# Fitting a helical minibinder to chloramphenicol phosphotransferase

This site on bacterial chloramphenicol phosphotransferase mixed nonpolar side chains and aromatic rings with loops that presented polar backbone groups. The chemical problem was to cover that uneven surface, since burying nonpolar atoms is generally favorable, while stripping water from polar ones carries a cost.

Target sequence: MDVIYLNGPSSAGKTSLARALQSLLPGYYLHIGIDMLIEMMPEKANRWSAPEPCDGFTWQAVRLPTGDLGMRVRAGPYGSQIAGAFHAVVATLLSTGHRLIIDDVANGISEVQIWLDELRHYAICTVGVVCALDELIKREATRGDRKTGSAAEQFYRVHTGVNYDLMVDTTHHTATQCANKVVEHIKHLPLV

Starting binder, 87 residues: SLPMIELIQASNRISERLLEQAAAGNDGDDDGAADDPEINAMLAPFDAEERLYARMGVESLREEHPDDPAVGRAVRRELRRLARLDQ

A model of the two together, with the target as the first chain:
Amino acid sequence: MDVIYLNGPSSAGKTSLARALQSLLPGYYLHIGIDMLIEMMPEKANRWSAPEPCDGFTWQAVRLPTGDLGMRVRAGPYGSQIAGAFHAVVATLLSTGHRLIIDDVANGISEVQIWLDELRHYAICTVGVVCALDELIKREATRGDRKTGSAAEQFYRVHTGVNYDLMVDTTHHTATQCANKVVEHIKHLPLV
Amino acid sequence: SLPMIELIQASNRISERLLEQAAAGNDGDDDGAADDPEINAMLAPFDAEERLYARMGVESLREEHPDDPAVGRAVRRELRRLARLDQ
């Protein structure tokens, strides 16, 4: 398995799942996510504290299907370049022989399909990291690094239309339990 | 309510069924749209808030198929049917 692709809301527990997978999988897997590239950015490019248009990333208020306010990350032109760089870094790491755990917050099937197309020559396992809305909201509040309402926005958006190879539930299961489920699934895949 | 995994699976099955209906040309009777017993059965275990998730899946099909008018008609029919079900 060259790639384990994790998709789910930011507060769904993907980092803990990735760490558990790194511990349980044979060999060595690098963990990479868009947040790692965002941390490389100059602070002046972004507007996290007081949302307003910028070249990097900011928050944008949106309406949820419930009618309530949610918050979504919005990219300016530099932010879009960083999003593209994330894909390029992944491609480079794979082309040099590394195996990856990709940690993503995708815009449903439209963005997941971009990954599937780009990575079509690699062995990929797609994993939906699923968490109930009320648990996501609790975890978001505990983290303190996300705008209130971003978990709810992501809950309704990130899994839409995606047919994963498997899904794991972090509401009721530990990161280790979820990681064991992924490892067992990979063991039973046919080798080419 | 049921686990979130089951809700995502149901939403995906509804989307697949709508794409099948669009491909088969069964998208034309939307003004008097009959109940779809299969979709009703998939949604029956879920409450109104959970069904909003399935509605988002139906709406996203238009964005995924922007140049397919049969998909657009199937989506519009299903959204009206879902609105009646919640009322």

All structures and binding changes described here were predicted by computation, not observed in experiments. Each candidate added one mutation to the running best, initially the starting binder.

## 1. Q9V

Predicted binding strength for the Q9V variant seemed level with the running best. On binder helix 1, Gln9 had rested against target Met167, which the shorter valine only grazed. That packing apparently contributed little, and Gln9 stayed.

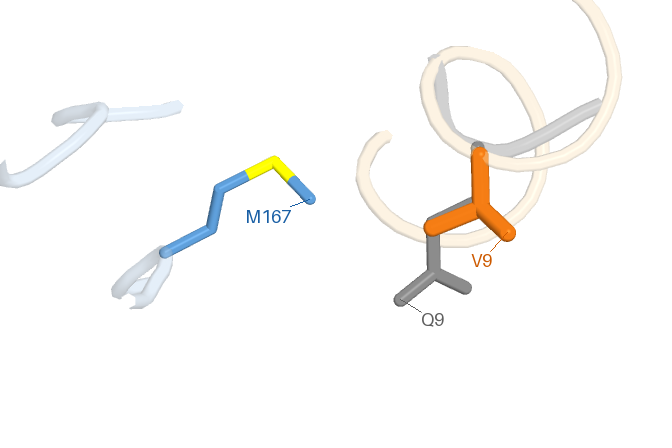
Q9V beside target Met167, with the old side chain in gray, the new one in orange and the target in blue. These views use one predicted model apiece and draw its polar contacts as dashes; the text follows the consensus of the predictions, so the two can differ.

## 2. Q9F

The Q9F substitution reduced predicted affinity for the target. Whereas binder Gln9 had met target Met167, the phenylalanine variant could not be placed reliably. The rigid ring may have been hard to accommodate, though no contacts were available to confirm this. Gln9 was kept.

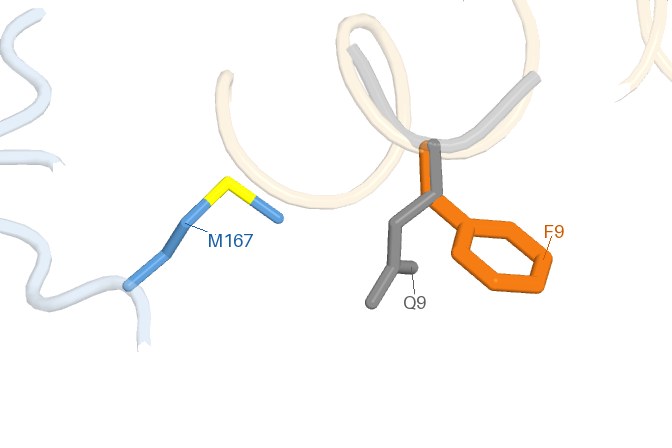
Q9F shown with target Met167.

## 3. M56Q

M56Q versus the running best came out far stronger in the prediction. On binder helix 3, Met56 had touched target Pro65; glutamine kept that contact and also reached target Tyr156. Elsewhere, binder Asn12 gained packing and a backbone hydrogen bond with target Gly161.

Glutamine is about as long as methionine but ends in a polar amide, which may have suited this spot and let both helices settle better. M56Q was carried forward.

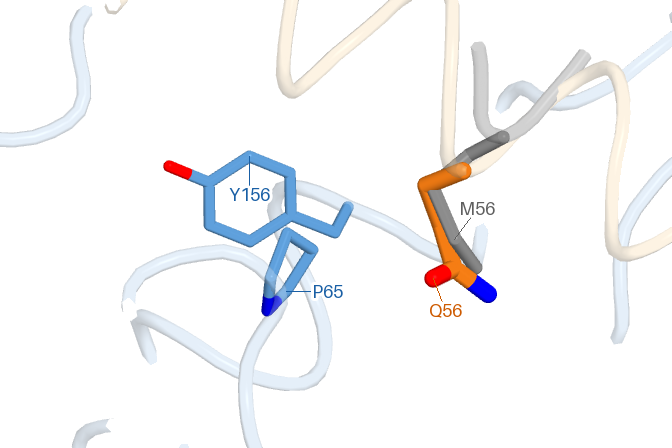
M56Q with target Pro65 and Tyr156.

## 4. Y53F

The Y53F variant looked, in the model, like a far worse binder than the running best. Either ring on binder helix 3 lay against target Phe155 and Tyr156, so the contacts did not explain the loss. Because the mutation removed only a hydroxyl, that group presumably had a polar role. Tyr53 was retained.

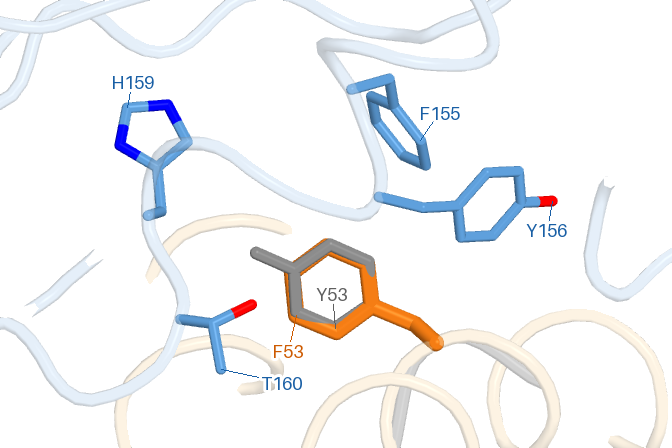
Y53F among target Phe155, Tyr156, His159 and Thr160.

## 5. I8V

The computed binding outlook for I8V was likely positive. On binder helix 1, Ile8 had contacted target Val130, His159 and Met167, while valine kept only Met167 in this model. Binder Met4 gained target Cys131 and Ala132, and binder Ile5 shifted from target Val130 toward Val168.

Trimming one carbon plausibly let the helix reseat, improving its neighbors' fit. Val8 joined the running best.

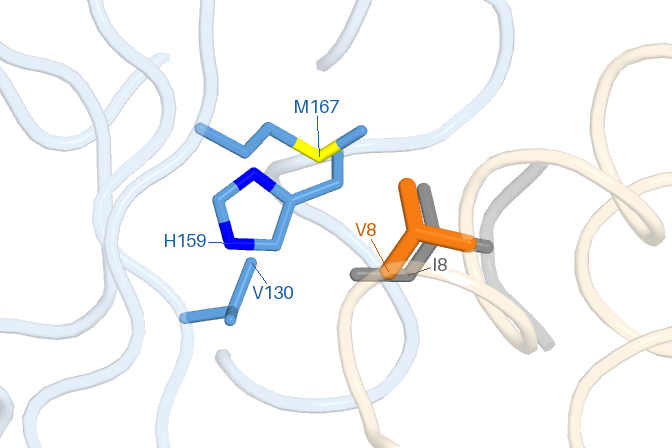
I8V with target Val130, His159 and Met167.

## 6. S15R

Modelled binding strength for the S15R variant seemed higher than for the running best. Ser15, on binder helix 1, had made no lasting contact, whereas arginine lay along target loop residues Thr160 and Gly161. Its reach apparently outweighed the packing lost by binder Met4 with target Cys131, and by binder Ile5 with target Val168 and Asp169. Arg15 was adopted.

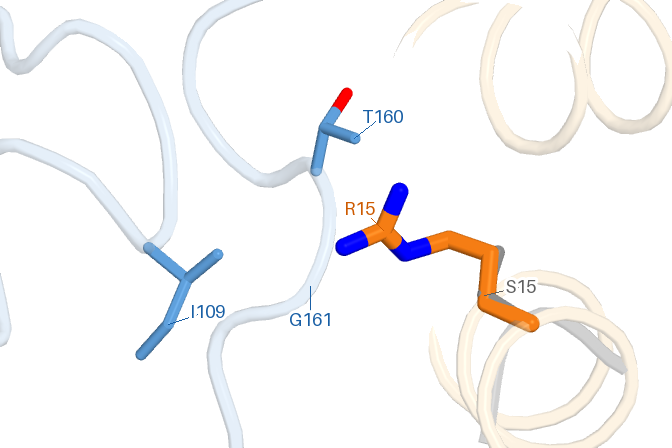
S15R with target Ile109, Thr160 and Gly161.

## 7. D29E

The D29E substitution was neutral with respect to predicted affinity. Neither side chain engaged the target consistently from this binder loop, and the charge was unchanged, so the extra carbon probably had little to affect. Asp29 remained.

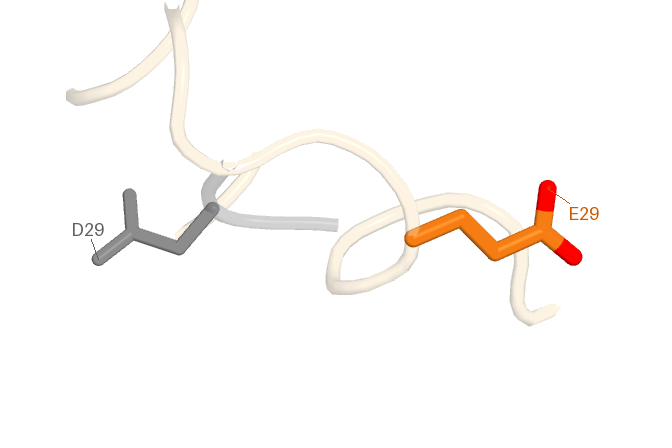
D29E with the old binder laid onto the new pose and no target residue near enough to draw.

## 8. V8Y

Against the running best, V8Y was computed to bind more weakly. Binder Val8 by now touched target His159 and Met167. Tyrosine added target Val130, and binder Asn12 gained a hydrogen bond to target Asn163. The added contacts did not account for the decline, although the earlier preference for valine over isoleucine suggested limited room. Val8 stayed.

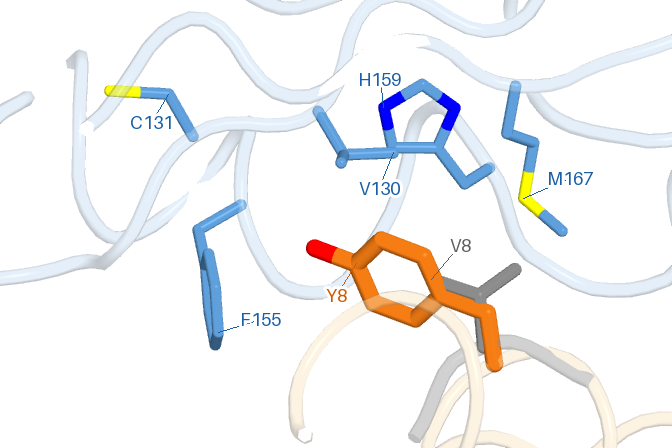
V8Y among target Val130, Cys131, Phe155, His159 and Met167.

## 9. V8E

The V8E variant looked like a worse binder than the running best in the prediction. Glutamate preserved valine's contacts with target His159 and Met167, while binder Met4 and Ile5 regained target Cys131 and Asp169, respectively. Partly burying a carboxylate probably cost more than this packing returned, and the mutation was dropped.

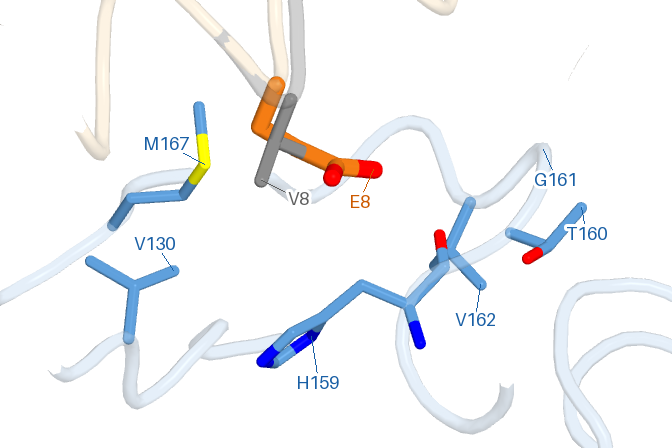
V8E with target Val130, Met167 and the stretch from His159 to Val162.

## 10. V8K

The predicted binding outlook for V8K was strongly negative. Binder Val8 had nestled against target His159 and Met167, but the lysine variant gave no trustworthy bound arrangement. Lysine is both long and charged, so it may have combined the liabilities suggested by earlier candidates here. Valine was kept.

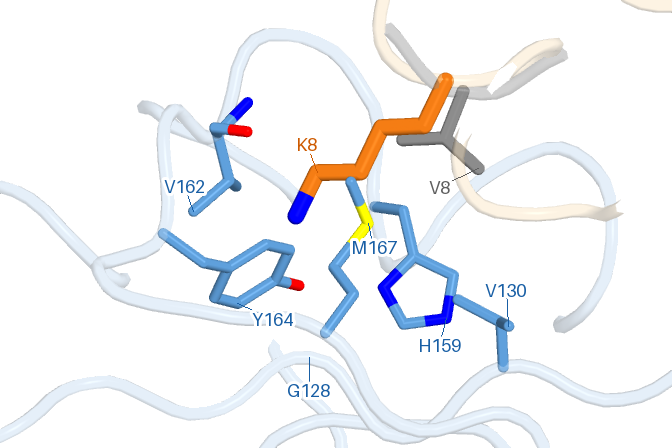
The V8K variant laid onto the earlier design's pose, near target residues including Val130, His159 and Met167.

## 11. Q9L

Computed binding strength for the Q9L variant seemed on a par with the running best. Leucine leaned on target Met167 as glutamine had. The backbone of binder Ser1 gained a hydrogen bond to target Asp169, while binder Glu16 lost one to target Asn163. As with valine, a more nonpolar side chain offered no evident advantage, so Gln9 remained.

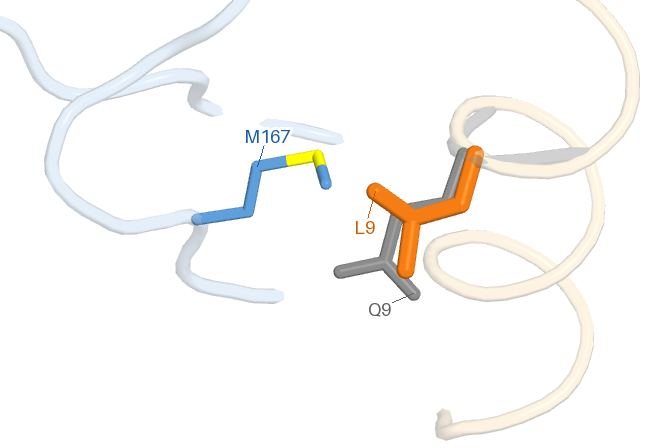
Q9L beside target Met167.

## 12. E50D

The E50D substitution enhanced predicted affinity for the target. Neither acid, on binder helix 3, held a steady contact with it. On helix 1, however, binder Ile5 recovered target Val168 and Asp169, and binder Asn12 gained a hydrogen bond to the backbone of target His159.

The benefit was presumably indirect, perhaps a small adjustment in how the helices sat. Asp50 was carried forward.

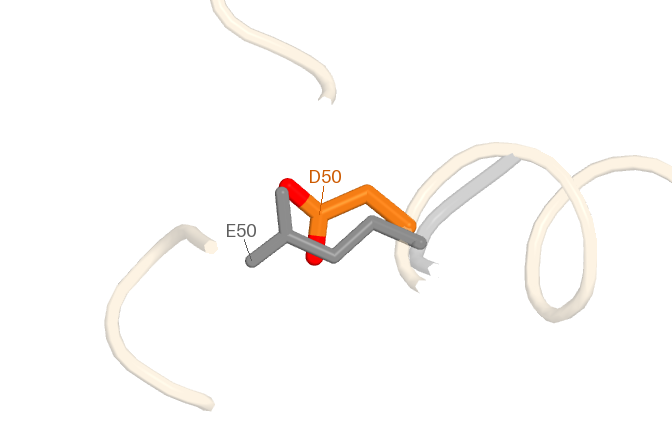
E50D, with no target residue close enough to be shown.

## 13. M4K

M4K versus the running best was predicted to be weaker. Near the start of binder helix 1, Met4 had covered target Val130, Cys131, Ala132 and Phe155. Lysine held only Ala132 and Phe155, and binder Asn12 lost its bond to target His159. A charged tip probably suited this nonpolar patch poorly, and Met4 stayed.

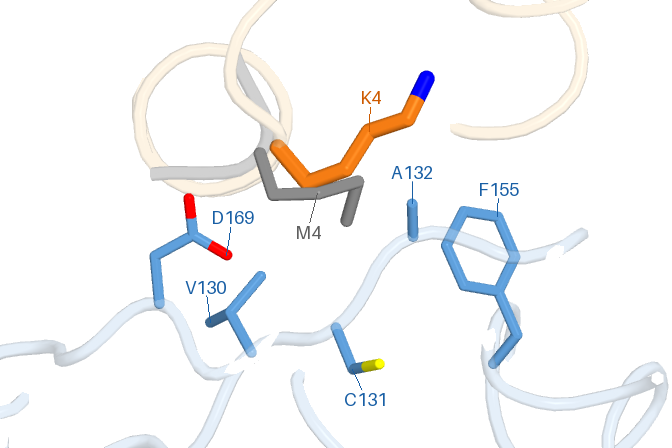
M4K with target Val130, Cys131, Ala132, Phe155 and Asp169.

## 14. L52E

As modelled, the L52E variant looked like neither a better nor a worse binder than the running best. On binder helix 3, glutamate kept leucine's packing against target Pro65 and Thr66 and added a hydrogen bond to the Thr66 backbone. That bond may only have repaid the cost of taking water from the acid. Leu52 was retained.

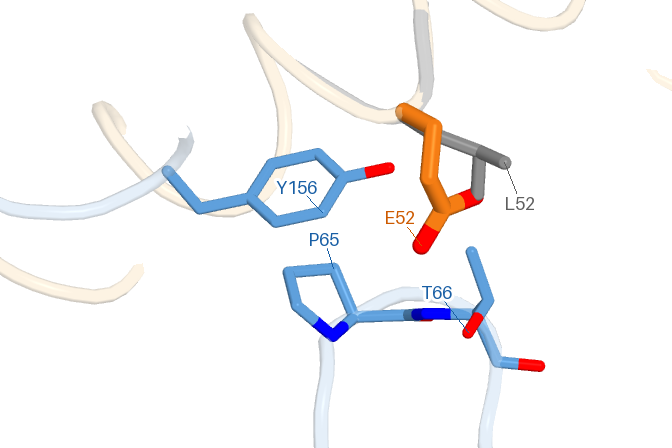
L52E with target Pro65, Thr66 and Tyr156.

## 15. M4W

The modelled binding outlook for M4W was likely negative. Tryptophan kept methionine's contacts with target Val130, Cys131 and Phe155 but missed Ala132. Binder Ile5 also lost target Asp169, and binder Asn12 lost its bond to target His159. The broad ring probably could not follow the surface as flexible methionine did, so Met4 was kept.

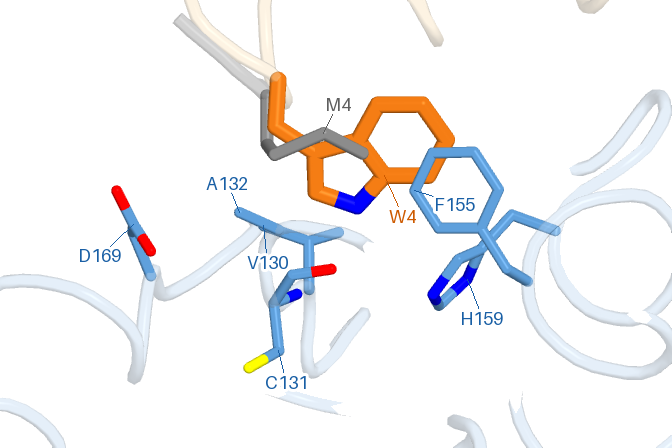
M4W among target residues including Val130, Cys131, Ala132 and Phe155.

## The resulting design

Candidate 12 was the overall best, combining M56Q, I8V, S15R and E50D. It was predicted to bind far better than the start, with a confidently modelled interface.

Final sequence: SLPMIELVQASNRIRERLLEQAAAGNDGDDDGAADDPEINAMLAPFDAEDRLYARQGVESLREEHPDDPAVGRAVRRELRRLARLDQ

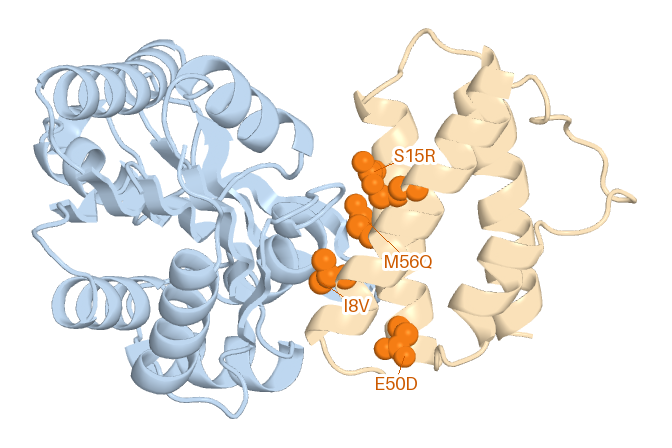
The whole final complex, with the target in pale blue, the binder in pale orange and side chains that differ from the start as orange spheres.

## What this target wanted from a binder

On binder helix 1, the predictions favored flexible, nonpolar Met4 against target Val130, Cys131, Ala132 and Phe155, and small, uncharged Val8 against target His159 and Met167. Binder Ile5, never varied, lined the target strand from Met167 to Asp169. Binder Asn12, also unvaried, hydrogen-bonded to the target backbone at His159, Gly161 and Val162, while the binder's long Arg15 reached target Thr160 and Gly161.

On binder helix 3, they favored Tyr53, hydroxyl included, against target Phe155 and Tyr156, and polar Gln56 between target Pro65 and Tyr156. Binder Leu52 and Arg55 held the target loop around Pro65, and the shorter acid was preferred at binder position 50 despite making no steady contact.

The predictions tolerated valine or leucine at binder position 9 and glutamate at 29 or 52. They argued against charge or extra bulk at position 8, lysine or tryptophan at 4, and phenylalanine at 9 or 53.